# Side-chain changes in a minibinder against PptA

The surface this minibinder covers on PptA, a bacterial phenylpyruvate tautomerase, is made of two helical stretches and a neighbouring proline-rich loop. The binder has 86 residues and meets it mainly through its second and third helices.

Target sequence: MTNPLTLYVPIKQDAKTQETAQGIHDNFVAAVTAGLDASAIVHYARISLIPNASGEGFHAIMLMTEFDGPMNPYLKFFWDNPGTKLAFSAIAAIALTPPNPPVTDLTGFENFINNNNLNDAGDMYAAYPQTVKEIEKAFSTAKAH

Starting binder: GKISKDELRQSIRDAIAYAQGLVDRRERGETVSNAELAELLNMYADTFGDVGNHRDDPDPEFQRQVEELQLELDAVLNRLGELEEQ

Predicted starting complex, target first:
Amino acid sequence: MTNPLTLYVPIKQDAKTQETAQGIHDNFVAAVTAGLDASAIVHYARISLIPNASGEGFHAIMLMTEFDGPMNPYLKFFWDNPGTKLAFSAIAAIALTPPNPPVTDLTGFENFINNNNLNDAGDMYAAYPQTVKEIEKAFSTAKAH
Amino acid sequence: GKISKDELRQSIRDAIAYAQGLVDRRERGETVSNAELAELLNMYADTFGDVGNHRDDPDPEFQRQVEELQLELDAVLNRLGELEEQ
């Protein structure tokens, strides 16, 4: 069953945090692609900077993913993969209210993600029940070319 | 604003040295405070963001050097995480 993550993290408004948030946004997909591919459970992932109402700077950083299966195995995979671990940890460090204690273990990581997640399965429409692995298996013998 | 390429490389080296200092203390059996861990994670977040700001720099040697420094930082951070879980 496919489940959503909608990670919503308000960030500090000082100039350094704003620049760091832009860099995190710009580097995120490159940093996580290999780990997400290896997981074979993520359908889509996208990251956004949410503008302040004034139009100047950003209120929050938001990550949206659709993944197969329960949250905790998904988060453990990201914690065990350096690219995804580091990318999510960078987001936590610039949060308006950073985790205390800092995220240094799987439990702290799970707490940070779950405390900032806006959606659960009841909030998501999925037209298809197929997992990433089922889709990949179906195409493995057909080869798209 | 955007820091220079030399400043970026040095900032990653500074984060590595700070993290290695914490690793060395833990390997000697000393405690590492939450404040020290938070400082390291703030240094790391800044370097991750600064790398993003230089992603389009066309110099392949610069990009290779940054990647090697990030891998080194990642290795030290992973070692520290192992020690914190003990």

All structures and binding effects here come from computation rather than measurement. Each variant is compared with the reference, the best-ranked design up to that point.

## p.Glu85Leu

What does p.Glu85Leu do at the end of the binder's third helix? The predicted effect is neutral, and the reference stays. Glutamate and leucine both only graze target Asp105, which may be why removing the charge matters little. Binder Tyr44 gains a hydrogen bond to the backbone of target Leu86, without evident benefit.

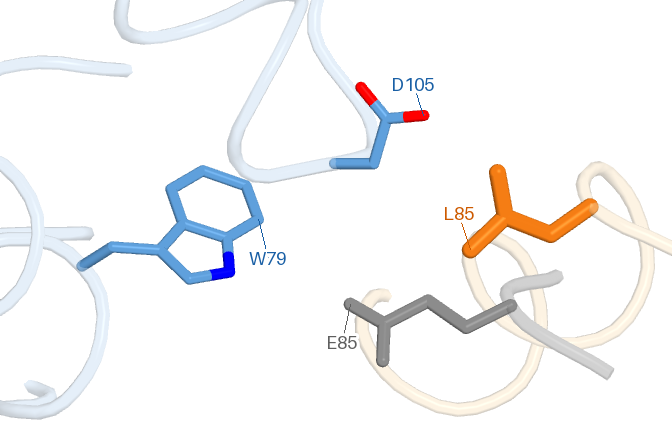
Binder p.Glu85Leu, with the old side chain in gray, the new one in orange, and target Trp79 and Asp105 in blue. Throughout, dashed lines are the polar contacts of just the one model drawn; a bond that most other predictions lack is treated as absent in the text.

## p.Ala45Glu

How does p.Ala45Glu fare in the second helix? Its predicted effect is negative, so alanine is kept. The alanine's methyl group rests against target Ala90, while the variant cannot be placed reliably. A long, charged side chain probably fits poorly into such a close, nonpolar contact.

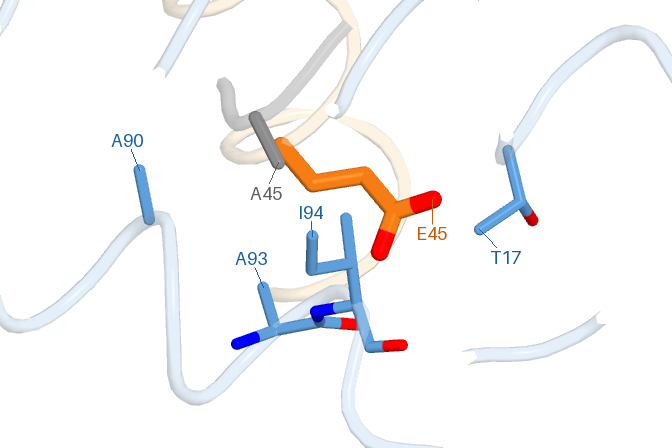
Binder p.Ala45Glu with target Thr17, Ala90, Ala93 and Ile94.

## p.Phe48Leu/p.Asp74Trp

What happens when p.Phe48Leu/p.Asp74Trp alters the second and third helices together? The pair has a negative predicted effect and is dropped. Binder Phe48 bridges the target's helices, touching Ile24, Asn27 and Ala31 on one and Ala87 and Ala90 on the other. Binder Asp74 lies against target Pro82 and Leu86. Leucine may be too small to replace the ring, but the variant has no dependable pose, and either change could be responsible.

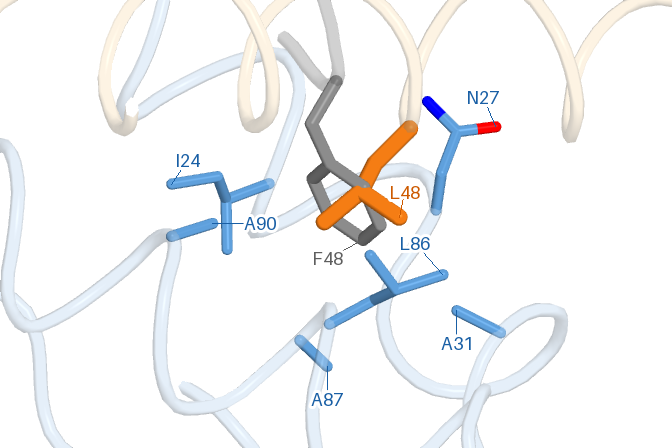
Binder p.Phe48Leu with target Ile24, Asn27, Ala31, Leu86, Ala87 and Ala90.

## p.Tyr44Leu

Does p.Tyr44Leu, in the second helix, make a difference? Yes, the predicted effect is positive, and this variant becomes the reference. Both side chains pack against target Leu86, but a compact aliphatic group may sit there more comfortably.

Other contacts shift too. Binder Ala38 meets target Pro102, the backbone of binder Lys2 hydrogen-bonds to target Glu19, and binder Asn53 bonds to that glutamate's backbone. Binder Asn34 leaves target Pro101, and hydrogen bonds from binder Asp46 and Asn78 to target Thr20 and Lys85, respectively, disappear.

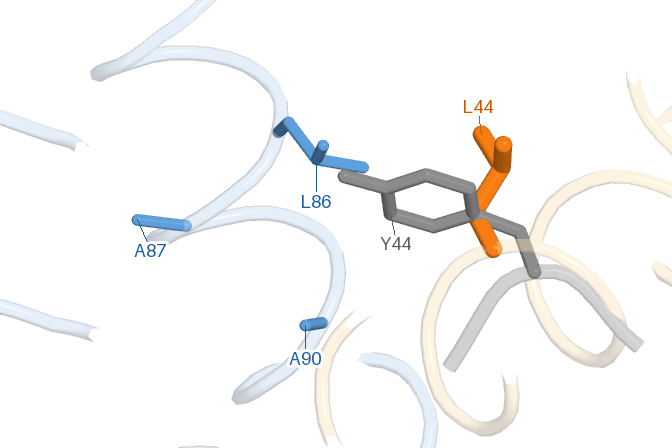
Binder p.Tyr44Leu with target Leu86, Ala87 and Ala90.

## p.Asn34Trp

What comes of p.Asn34Trp, near the start of the second helix? A strongly negative predicted effect leaves the reference in place. Asparagine sits against Pro102 in the target's loop, whereas tryptophan yields no convincing complex. Aromatic rings often stack well on proline, but this site may lack the room.

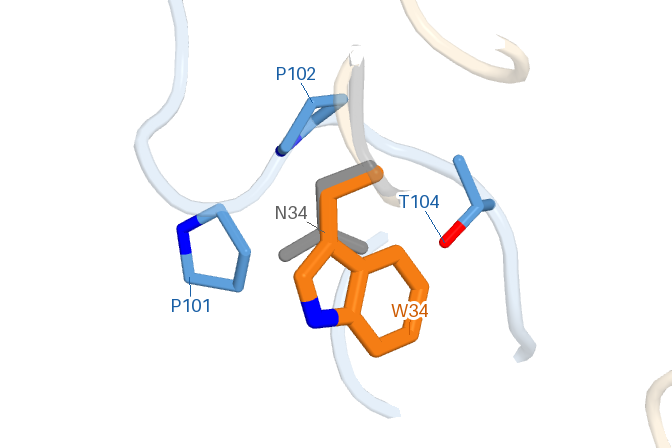
Binder p.Asn34Trp, laid onto the earlier design's pose, with target Pro101, Pro102 and Thr104.

## p.Asn53Met/p.Glu85Met

How do the methionines of p.Asn53Met/p.Glu85Met compare with the polar residues they replace? The predicted effect is strongly negative, and neither is kept. In the reference, binder Asn53 hydrogen-bonds to the backbone of target Glu19, and binder Glu85 lies near the like charge of target Asp80. The variant's placement is uncertain. Since position 85 tolerates leucine, losing the asparagine's bond is the likelier cause, though it is not tested alone.

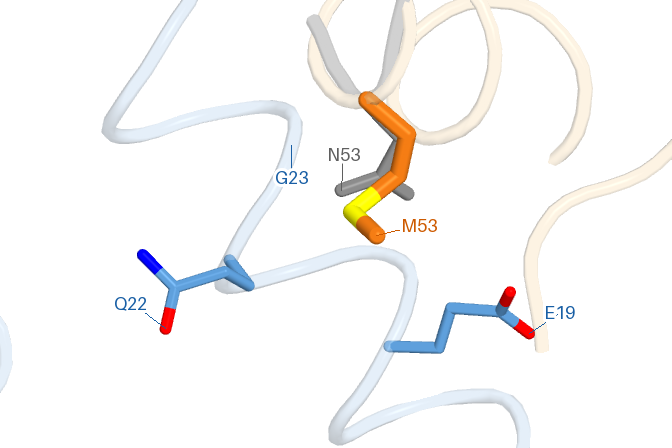
Binder p.Asn53Met, laid onto the earlier design's pose, with target Glu19, Gln22 and Gly23.

## p.Gly49Val

What does adding a side chain to the second helix with p.Gly49Val do? Here the predicted effect is strongly positive, giving a new reference. Glycine only skims target Thr20, Gly23 and Ile24, while valine packs against the latter two. Target Gly23 has no side chain, so it probably leaves a hollow that valine fills.

Along the target's loop, binder Asn34 gains a hydrogen bond to Asn100 and contact with Pro101, and binder Leu37 replaces binder Ala38 against Pro102. Backbone hydrogen bonds from binder Lys2 and Phe48 to target Glu19 and Asn27, respectively, are lost.

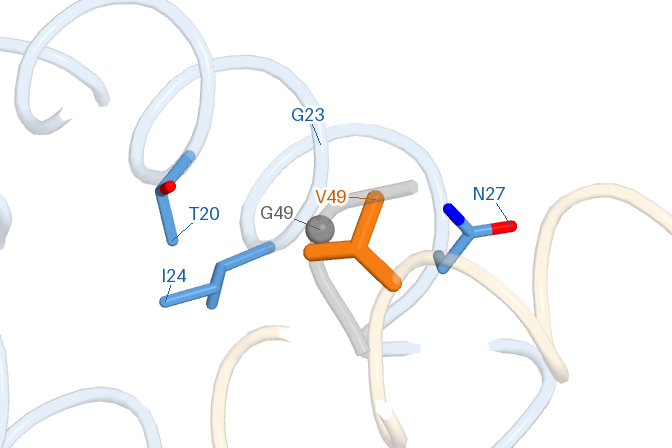
Binder p.Gly49Val with target Thr20, Gly23, Ile24 and Asn27.

## p.Asn53His/p.Asp74Trp

Where does p.Asn53His/p.Asp74Trp rank? It falls below the reference, with a negative predicted effect. Binder Asn53 now hydrogen-bonds to target Asn27, but histidine finds no lasting partner. At binder position 74, tryptophan spreads over target Asp80, Asn81, Pro82 and Lys85, at the cost of aspartate's salt bridge to Lys85. Among other shifts, binder Leu44 and Phe48 lose contact with target Leu86 and Phe28, respectively. The added packing apparently fails to repay these losses.

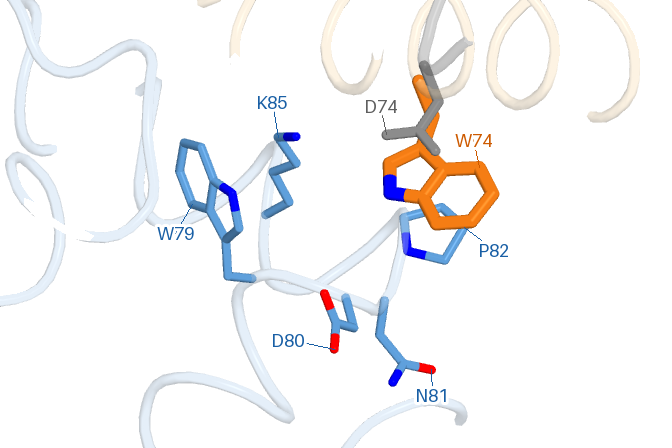
Binder p.Asp74Trp with target Trp79, Asp80, Asn81, Pro82 and Lys85.

## p.Val49Asn

What if position 49 becomes polar through p.Val49Asn? The predicted effect is negative, so valine stays. Asparagine still touches target Gly23 and hydrogen-bonds to the backbone of target Thr20 and Ile24, but gives up packing on Ile24. Binder Asn34 also loses target Pro101, and binder Phe48 loses target Phe28. Burying an amide means stripping away its water, a cost the new bonds may not cover.

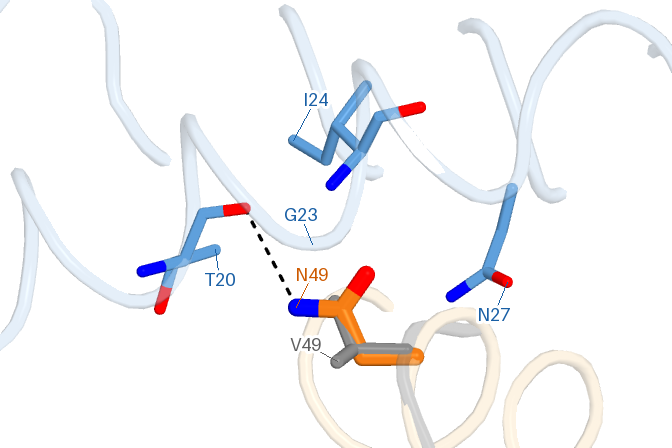
Binder p.Val49Asn with target Thr20, Gly23, Ile24 and Asn27.

## p.Gly52Thr/p.Glu84Leu

How does the design respond to p.Gly52Thr/p.Glu84Leu? With a strongly negative predicted effect, the pair is set aside. Binder Gly52 just reaches target Asn27, and binder Glu84 brushes target Thr104 and Asp105. No trustworthy pose emerges for the variant. Threonine might crowd the target helix, but these faint contacts do not explain the result.

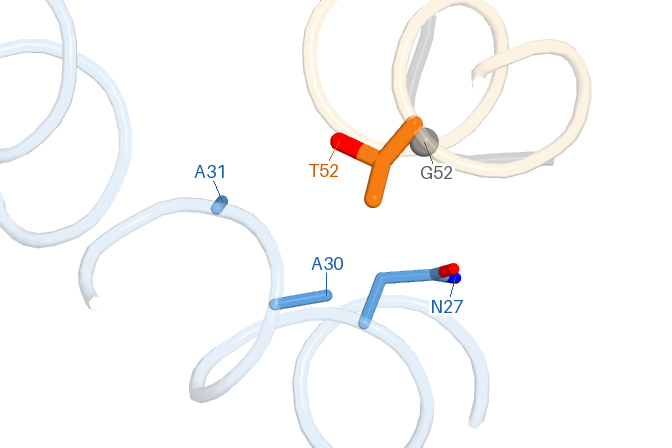
Binder p.Gly52Thr with target Asn27, Ala30 and Ala31.

## p.Glu85Ser

Does shortening a side chain with p.Glu85Ser matter? Hardly: the predicted effect is neutral, and glutamate remains. In the current reference it lies against target Asp105, which is also negatively charged. Serine removes the repulsion along with most of the contact, and the two may cancel.

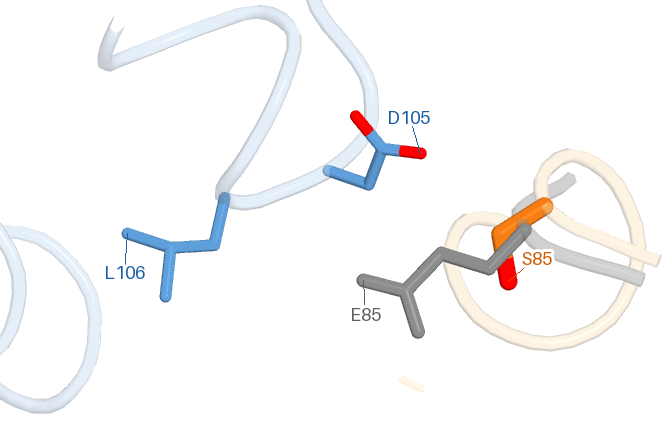
Binder p.Glu85Ser with target Asp105 and Leu106.

## p.Asp6Glu

What about p.Asp6Glu, in the binder's first helix? Its predicted effect is negligible, so the reference stands. Neither residue makes sustained contact with the target, and the charge is unchanged.

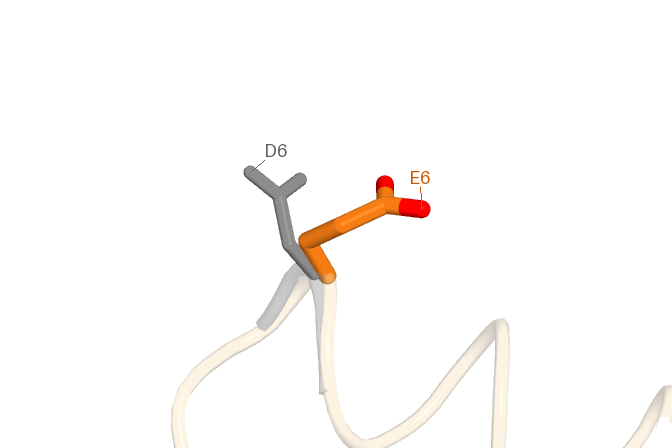
Binder p.Asp6Glu, with no target residue close enough to be drawn.

## p.Asp46Val/p.Phe48Val

What follows from p.Asp46Val/p.Phe48Val in the second helix? The predicted effect is strongly negative, and both changes are discarded. Binder Asp46 forms a salt bridge with target Lys16, whereas valine has no stable contact. Binder Val48 retains target Leu86 and Ala90 but no longer reaches target Ile24, Asn27, Phe28, Ala31 or Ala87. Binder Leu41 also slips off target Ala93. Losing the ring that spans the target's helices plausibly hurts, though its share cannot be separated from the salt bridge's.

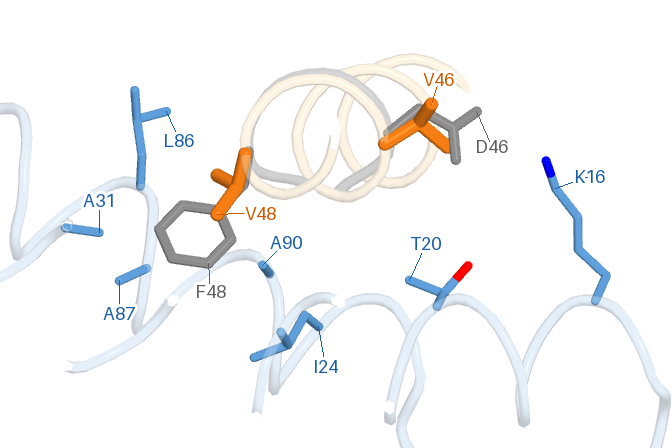
Binder p.Asp46Val/p.Phe48Val with target Lys16, Thr20, Ile24, Ala31, Leu86, Ala87 and Ala90.

## p.Leu41Gln

How does an amide serve in the second helix with p.Leu41Gln? The predicted effect is neutral, and leucine is retained. Leucine nestles against target Ala93, Pro102 and Val103, while glutamine hydrogen-bonds to the backbone of Val103. Loops often leave backbone groups available, so a polar bond may substitute for packing here.

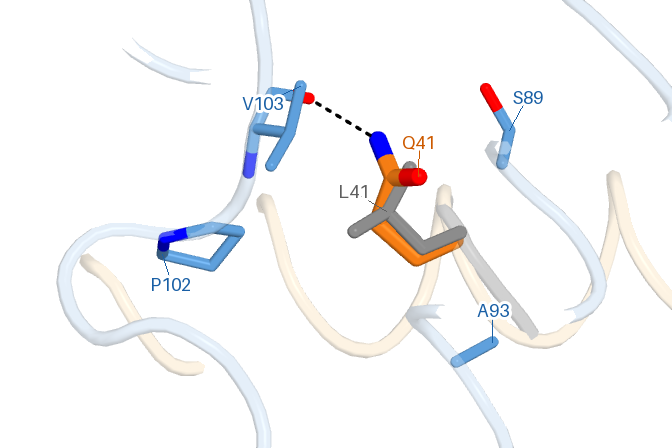
Binder p.Leu41Gln with target Ser89, Ala93, Pro102 and Val103.

## p.Leu41Gln/p.Thr47Ile

Does the combination p.Leu41Gln/p.Thr47Ile behave differently? No, its predicted effect is also neutral, and it is not carried forward. Binder Gln41 again bonds to the backbone of target Val103. At binder position 47, threonine and isoleucine both scarcely reach target Leu86, so the extra nonpolar surface seems to go unused.

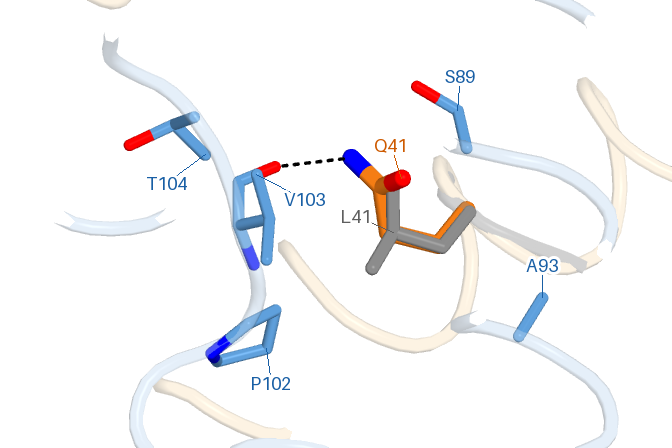
Binder p.Leu41Gln with target Ser89, Ala93, Pro102, Val103 and Thr104.

## p.Ala38Gln/p.Gln70Ile

What does p.Ala38Gln/p.Gln70Ile do across the second and third helices? A positive predicted effect makes it the reference. Binder Ala38 only brushes target Pro102, but the longer glutamine hydrogen-bonds to the backbone of target Ala93. Binder Gln70 grazes target Leu86, and isoleucine lightly touches both that residue and target Pro82. The new bond is a plausible explanation, although neither change is tested alone.

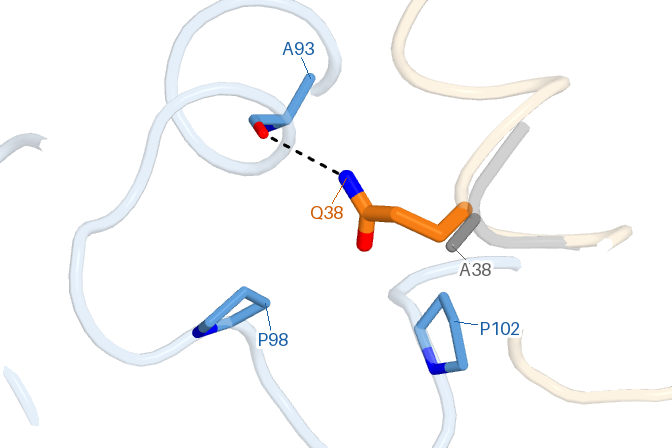
Binder p.Ala38Gln with target Ala93, Pro98 and Pro102.

## The resulting design and what PptA wants

The best design carries p.Ala38Gln/p.Tyr44Leu/p.Gly49Val/p.Gln70Ile, with a strongly positive predicted effect relative to the start and a confidently modelled interface.

Final binder: GKISKDELRQSIRDAIAYAQGLVDRRERGETVSNAELQELLNMLADTFVDVGNHRDDPDPEFQRQVEELILELDAVLNRLGELEEQ

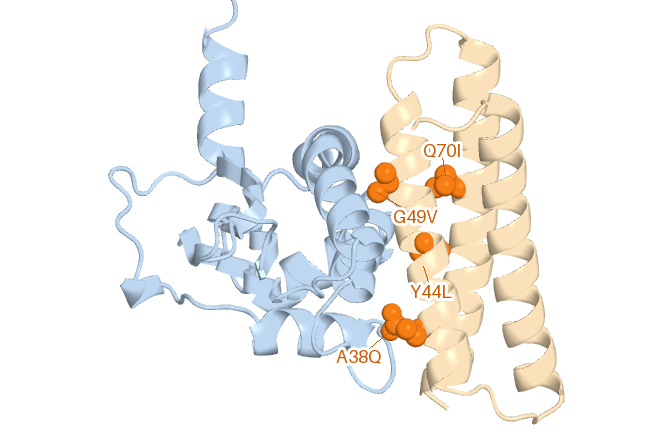
The whole final complex, with the target in pale blue, the binder in pale orange, and side chains that differ from the start as orange spheres.

The predictions favor a nonpolar core on the binder's second helix, with each side chain sized to its site. Aromatic Phe48 spans the target's helices, Val49 covers target Gly23 and Ile24, Leu44 meets target Leu86, and small Ala45 rests on target Ala90.

Around this core, they favor polar residues with specific partners, though much of that evidence comes from paired changes. Binder Asp46 and Asp74 pair with target Lys16 and Lys85, while binder Asn34, Gln38 and Asn53 hydrogen-bond to target Asn100, the Ala93 backbone and Asn27, respectively. Binder position 41 accepts leucine or glutamine, and positions 6, 47 and 85 appear to offer little gain.

On the binder, the predictions argue against tryptophan at 34, glutamate at 45, and glycine or asparagine at 49. Less directly, they discourage shrinking Phe48, enlarging Gly52, or trading the salt bridges for hydrophobic side chains.